# Side-chain chemistry of a minibinder against a phage gp6-like connector protein

A binder at this site has to cover nonpolar side chains while accommodating the lysines, arginines and acidic residues among them. The site is a largely helical surface of the phage gp6-like head-tail connector protein from Bacillales, and the binder is a 77-residue minibinder that meets it with two helices. All structures and binding effects here are computed, not measured, and may be mistaken.

Target sequence: MPLNMDLLKKYLRIDGSEDDDILALLVESAKKDLMDSGVPEPVGGFVDQRYDLLIMLHVGMYYENRDSTVNVEKFNTMYQNLLLKLKSR

Starting binder: SLSRFSADLLRQLAREIIKEGTYIANVILEFARERKEAGLSTERETRNYIALAAQVITEATDTANNVLKIAERKAAQ

Predicted structure:
């Protein structure tokens, strides 16, 4: 089951549907980056909570206020630690 | 690389990682509750949301602990 767009909007504090097209593009960009990093999208409707979290963190980093190193680094540190787990076999 | 950060900044980062993981997990659990009450989610979907929230806490905790270990090593030097 793919990541629910309404959950993503709740996480990002987005009201309404004005950004739906941009959010869809950001999700697809995140999937592409993960594929390029060796982490493909689960097939056949399989649910992978770690993959879904990677998508949320990737999109979240786009919306983060970048005026603080710690604010940006919290997302990246979680993302990189989790990405490493999924790349390892 | 986290090695460039001071021990104090690493401790701050670990706290912010926990805070962010807690926020994400609470959002997911609230969302799952709302969808279940509205009849918009199956039992399996609800379990999947709960599992996602648990995964977020696990990943945030693991990440913060790794950051704190680095901070401890730097403080001991």
């Amino acid at each position: 089951m793919p990541l629910n767009m309404d959950l993503l909007k709740k996480y990002l504090r987005i009201d309404g549907s004005e950004d739906d097209d941009i959010l869809a593009l950001l999700v697809e960009s995140a999937k592409k980056d993960l594929m390029d990093s060796g982490v493909p999208e689960p097939v056949g409707g399989f649910v992978d909570q770690r993959y879904d979290l990677l998508i949320m963190l990737h999109v979240g980093m786009y919306y983060e206020n970048r005026d603080s190193t710690v604010n940006v680094e919290k997302f990246n540190t979680m993302y990189q630690n989790l990405l490493l787990k999924l790349k390892s076999r | 690389s986290l090695s460039r950060f001071s021990a104090d900044l690493l401790r701050q980062l670990a706290r912010e990682i926990i805070k962010e993981g807690t926020y994400i997990a609470n959002v997911i659990l609230e969302f799952a509750r709302e969808r279940k009450e509205a009849g918009l989610s199956t039992e399996r979907e609800t379990r999947n949301y709960i599992a996602l929230a648990a995964q977020v806490i696990t990943e945030a905790t693991d990440t913060a602990n790794n950051v704190l270990k680095i901070a401890e090593r730097k403080a001991a030097q």

Each trial makes two substitutions in the current lead, initially the starting binder, and is compared with that lead. Substituted residues always belong to the binder, and target residues are identified as such.

## Trial 1: Glu59 to Ile and Val67 to Met

On helix 2, Glu59 forms salt bridges with target Arg50 and Lys85 and lies against target Leu53 and Leu82. Val67, further along, only grazes target Thr77.

Predicted affinity falls sharply. Met67 settles against target Thr77, and Ile59 still touches target Leu82 and Lys85, but the salt bridges are gone. The added nonpolar contact probably cannot make up for leaving these positive charges without their acidic partner.

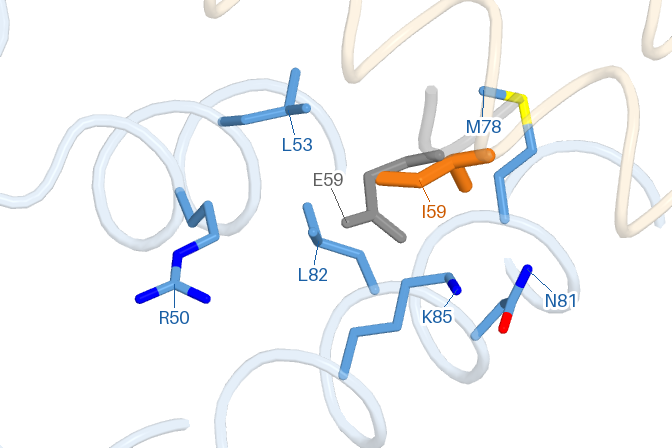
Glu59 to Ile, with the old side chain in gray, the new one in orange, and target residues including Arg50, Leu82 and Lys85 in blue. These views use one predicted model apiece and draw its polar contacts as dashes; some don't hold up in repeat predictions, and the text doesn't count them.

## Trial 2: Leu9 to Gln and Phe31 to Val

Early in helix 1, Leu9 rests on target Val70. Toward its other end, Phe31 covers target Asn4, Asp6, Leu7 and Lys10.

The pair is predicted to be very damaging. Gln9 finds no lasting partner, Val31 reaches only target Leu7 and Lys10, and binder Glu45 and Tyr49 lose their packing. Thinning both ends of the interface at once may be the cause, though neither substitution can be blamed alone.

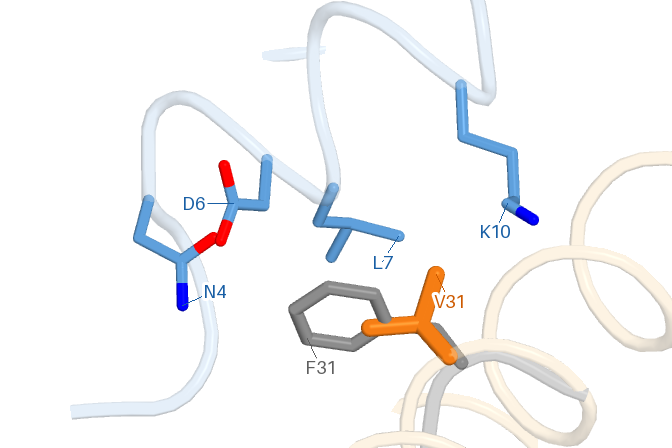
Phe31 to Val beside target Asn4, Asp6, Leu7 and Lys10.

## Trial 3: Glu20 to Pro and Thr63 to Asn

Glu20, midway along helix 1, forms a salt bridge with target Lys74 and touches target Phe75. On helix 2, Thr63 meets target Thr77 and Met78 and hydrogen-bonds to target Asn81.

The modelled interface deteriorates severely, and the binder can no longer be placed reliably. Proline removes the charge and lacks the backbone NH that a helix needs, so it is a plausible cause, but Asn63 may contribute.

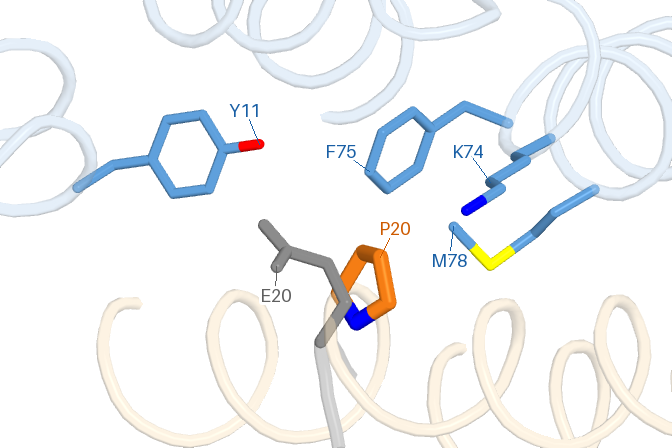
Glu20 to Pro near target Tyr11, Lys74, Phe75 and Met78.

## Trial 4: Leu2 to Lys and Leu52 to Val

Leu2, in the N-terminal loop, leans on target Glu73, while Leu52 on helix 2 contacts target Gln49.

The predicted effect is strongly negative, and there is no dependable bound structure to explain it. Valine is shorter than leucine and less suited to helices, which could matter, but its effect cannot be separated from that of Lys2.

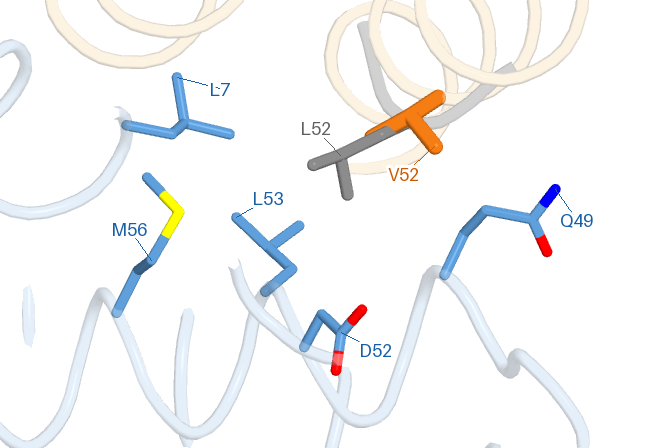
Leu52 to Val with target Leu7, Gln49, Asp52, Leu53 and Met56.

## Trial 5: Glu16 to Trp and Val27 to Leu

Both sit on helix 1, Glu16 against target Val70 and Val27 against target Lys10 and Tyr11.

Predicted affinity decreases greatly. Leu27 keeps the same partners, whereas Trp16 only brushes target Asn71 and Lys74. Binder Phe5 and Leu9 lose contacts, and binder Tyr23 loses its hydrogen bond to the backbone of target Tyr11. The extra bulk may shift how helix 1 sits.

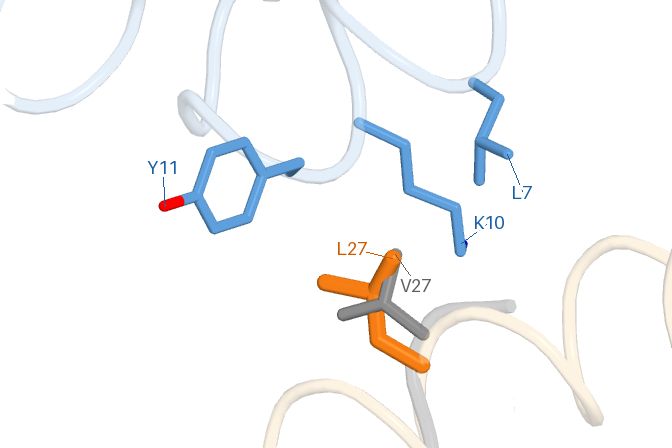
Val27 to Leu next to target Leu7, Lys10 and Tyr11.

## Trial 6: Tyr49 to Asn and Thr58 to Glu

On helix 2, Tyr49 lies against target Leu7, and Thr58 has no persistent contact with the target.

Predicted affinity rises, and this variant becomes the current lead. Asn49 makes only faint contact with target Leu7, Glu58 just reaches target Arg50, and binder Asp62 gains a hydrogen bond to target Asn81. That bond and the added negative charge near the arginine may both help, although neither substitution is tested alone.

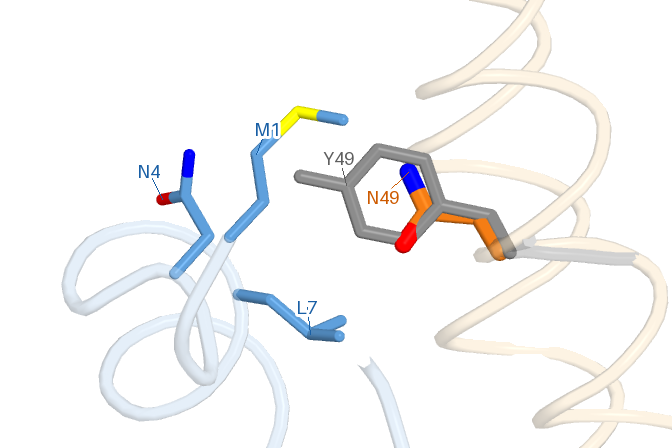
Tyr49 to Asn near target Met1, Asn4 and Leu7.

## Trial 7: Glu16 to Trp and Phe31 to Trp

Along helix 1, Glu16 touches target Val70, and Phe31 spans target Asn4, Asp6, Leu7 and Lys10.

These substitutions are predicted to be highly damaging, leaving the binding geometry uncertain. The large indole rings may be hard to accommodate. Trp16 has now appeared in two poor variants, which casts suspicion on it without clearing Trp31.

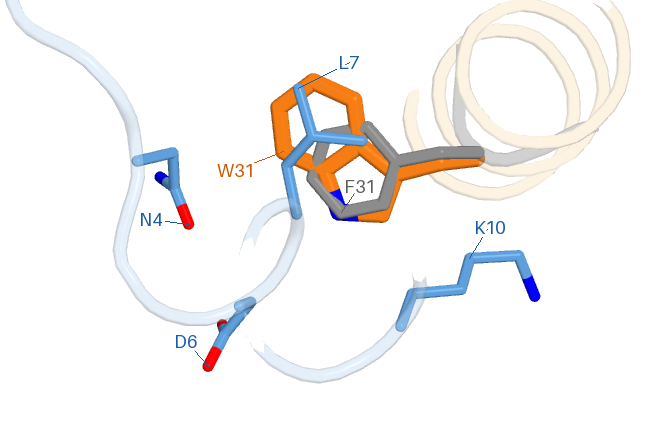
Phe31 to Trp beside target Asn4, Asp6, Leu7 and Lys10.

## Trial 8: Tyr23 to Gln and Asn48 to Met

Tyr23 on helix 1 lies against target Tyr11 and Arg13, hydrogen-bonding to the tyrosine's backbone and to the arginine. Asn48 on helix 2 touches target Val47.

The modelled interface deteriorates markedly. Gln23 loses the hydrogen bonds and scarcely reaches target Arg13. Met48 adds contact with target Met1, but binder Ala51 comes away from target Gln49. Glutamine may be too short to replace the tyrosine, though Met48 could share the blame.

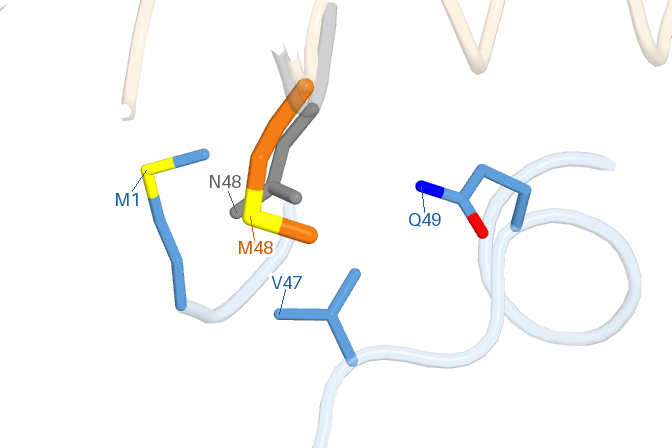
Asn48 to Met with target Met1, Val47 and Gln49.

## Trial 9: Arg4 to Gln and Phe31 to Glu

Arg4, in the N-terminal loop, skims target Glu73. The ring of Phe31 covers the target patch formed by Asn4, Asp6, Leu7 and Lys10.

Predicted affinity falls steeply. Gln4 has no stable partner. Glu31 retains contact with target Leu7 and forms a salt bridge with target Lys10, but it also sits near the negative charge of target Asp6. Repulsion and the loss of nonpolar cover may outweigh the new bridge.

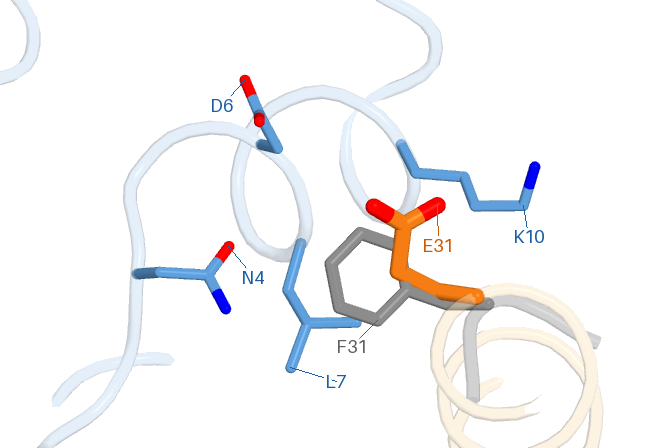
Phe31 to Glu beside target Asn4, Asp6, Leu7 and Lys10.

## Trial 10: Ile17 to Tyr and Tyr23 to Gln

On helix 1, Ile17 nestles among target Lys74, Thr77 and Met78, while Tyr23 hydrogen-bonds to target Tyr11 and Arg13.

The predicted effect is heavily negative, and no trustworthy arrangement of the complex emerges. A tyrosine ring may crowd the space that isoleucine fills, and Gln23 may again fall short of its partners.

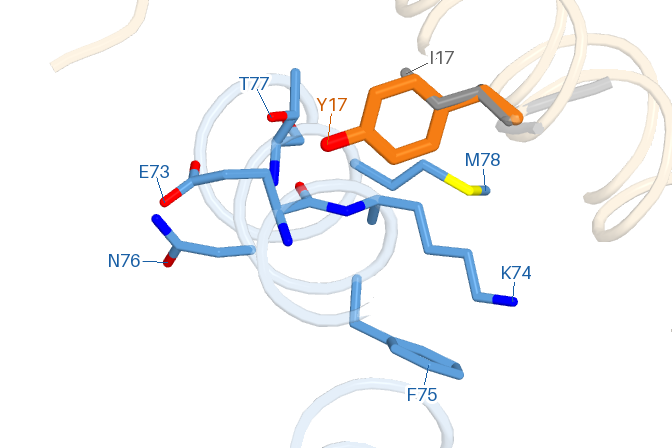
Ile17 to Tyr, laid onto the earlier design's pose, with target residues including Lys74, Thr77 and Met78.

## Trial 11: Gln12 to Glu and Gln55 to Val

Gln12 on helix 1 contacts target Val70, and Gln55 on helix 2 lies across target Gln49 and Arg50.

The pair is predicted to be advantageous, and both substitutions join the current lead. Each new residue keeps its predecessor's partners, so the contacts do not explain the gain. Valine may suit the nonpolar stems of the target's glutamine and arginine, or the added negative charge may complement the site's basic residues.

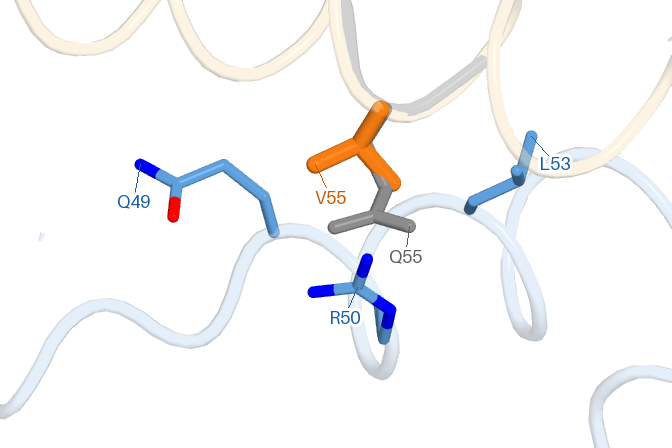
Gln55 to Val near target Gln49, Arg50 and Leu53.

## Trial 12: Leu2 to Phe and Glu12 to Val

In the current lead, the loop residue Leu2 only grazes target Glu73 and Thr77, and Glu12 rests on target Val70.

Predicted affinity decreases. Phe2 lies against target Thr77, but Val12 makes no sustained contact. Losing glutamate's reach and charge may cost more than the ring adds.

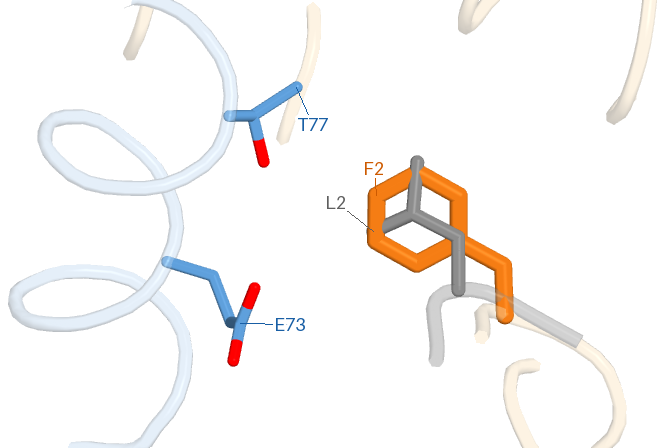
Leu2 to Phe next to target Glu73 and Thr77.

## Trial 13: Phe5 to Leu and Ile24 to Met

Phe5, in the N-terminal loop, contacts target Thr69 and Glu73. Ile24 on helix 1 touches target Tyr11.

The modelled interface improves, making this variant the current lead. Leu5 hardly meets target Thr69, but Met24 keeps target Tyr11 and extends to target Leu53 and Met56. Binder Glu20 also gains a hydrogen bond to target Tyr11 and contact with target Met78. Flexible methionine plausibly fills nonpolar space beyond isoleucine's reach, although Leu5 may contribute too.

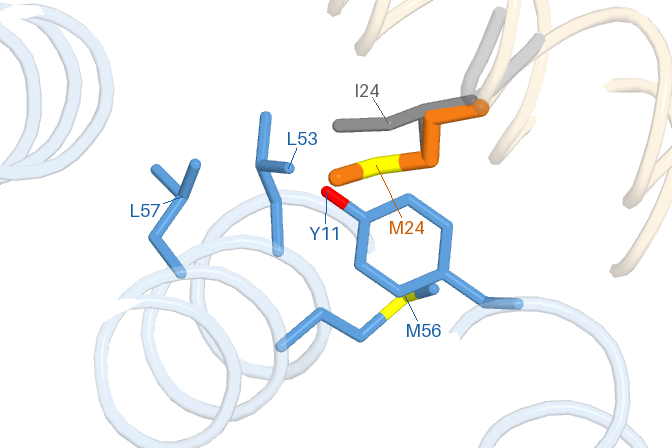
Ile24 to Met among target Tyr11, Leu53, Met56 and Leu57.

## Trial 14: Tyr23 to Arg and Phe31 to Val

Tyr23 supplies packing and hydrogen bonds at target Tyr11 and Arg13. Two helical turns away, Phe31 covers target Asn4, Asp6, Leu7 and Lys10.

The pair is predicted to be tolerated, with no clear change, and the current lead stays. Arg23 retains the packing and the hydrogen bond to the backbone of target Tyr11, which may offset its closeness to the like charge of target Arg13. Val31 keeps target Leu7 and Lys10, while binder Glu30 loses its packing against that lysine. The loss in trial 2 may therefore owe more to Gln9 or to the different background than to valine itself.

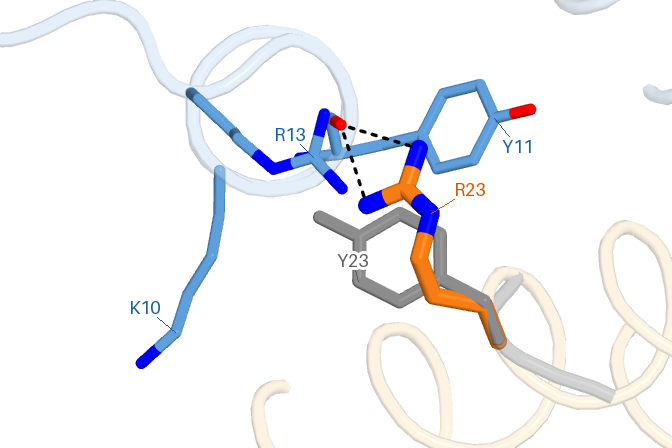
Tyr23 to Arg beside target Lys10, Tyr11 and Arg13.

## Trial 15: Tyr23 to Arg and Thr42 to Ser

Tyr23, the partner of target Tyr11 and Arg13, is now replaced together with Thr42, a loop residue with no regular target contact.

Predicted affinity is essentially unchanged, and neither substitution is carried forward. Arg23 again lies against both target residues and bonds to the Tyr11 backbone. Set beside the glutamine variants, this suggests that reach and hydrogen bonding matter more here than an aromatic ring.

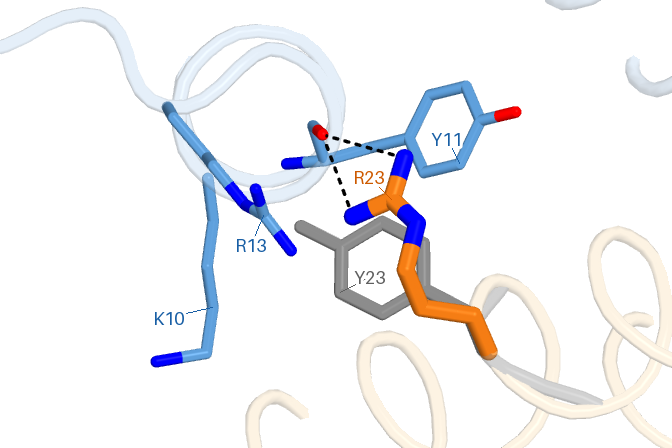
Tyr23 to Arg with target Lys10, Tyr11 and Arg13.

## Trial 16: Ile28 to Val and Ala51 to Leu

Ile28 on helix 1 touches target Leu7, and Ala51 on helix 2 touches target Gln49.

The predicted effect is neutral, so the current lead is retained. Val28 and Leu51 keep the same partners. Both positions may allow some variation in size, although opposing effects could also cancel.

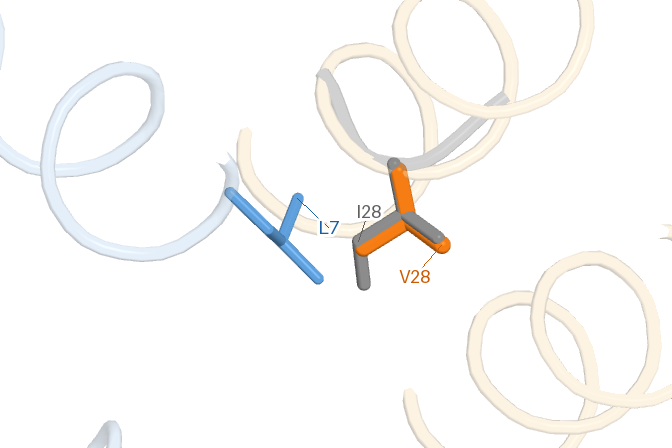
Ile28 to Val next to target Leu7.

## The final design

The best design of the series comes from trial 13 and has a confidently modelled interface that is predicted to be far better than the starting one. It carries Phe5 to Leu, Gln12 to Glu, Ile24 to Met, Tyr49 to Asn, Gln55 to Val and Thr58 to Glu.

Final binder: SLSRLSADLLRELAREIIKEGTYMANVILEFARERKEAGLSTERETRNNIALAAVVIEEATDTANNVLKIAERKAAQ

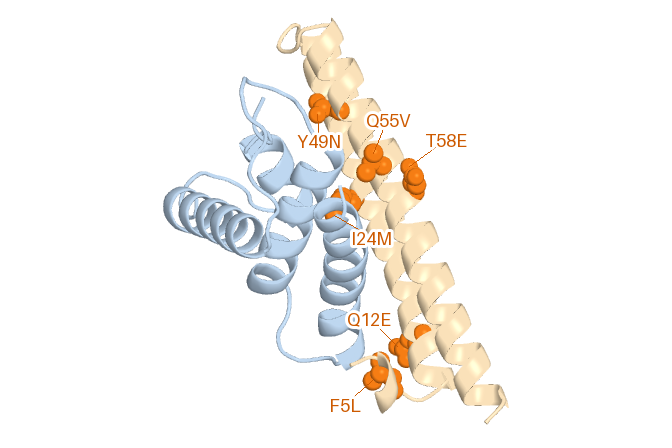
The final complex, with the target in pale blue, the binder in pale orange, and side chains that differ from the start as orange spheres.

## What the predictions favor

Because the substitutions come in pairs, preferences at single positions remain inferences. In the middle of the interface, the predictions favor nonpolar side chains that fit the available space: binder Ile17 against target Lys74, Thr77 and Met78, and binder Met24 reaching target Tyr11, Leu53 and Met56. Binder position 31 appears to suit a nonpolar residue over target Leu7 and Lys10, either phenylalanine or, in one background, valine.

Around these contacts, the favored design sets acids against the target's positive charges. Binder Glu20 pairs with target Lys74, binder Glu30 and Glu34 with target Lys10, binder Glu58 and Glu59 with target Arg50, and binder Glu59 and Asp62 with target Lys85. Binder position 23 seems to need a long hydrogen-bond donor, tyrosine or arginine, that reaches the backbone of target Tyr11. Binder Asp62, Thr63 and Asn66 provide hydrogen bonds to target Asn81.

On the binder, the predictions argue against proline within helix 1, bulky aromatics at positions 16 and 17, glutamine at 23, an acid at 31 beside target Asp6, and trading the charge of Glu59 for a nonpolar side chain.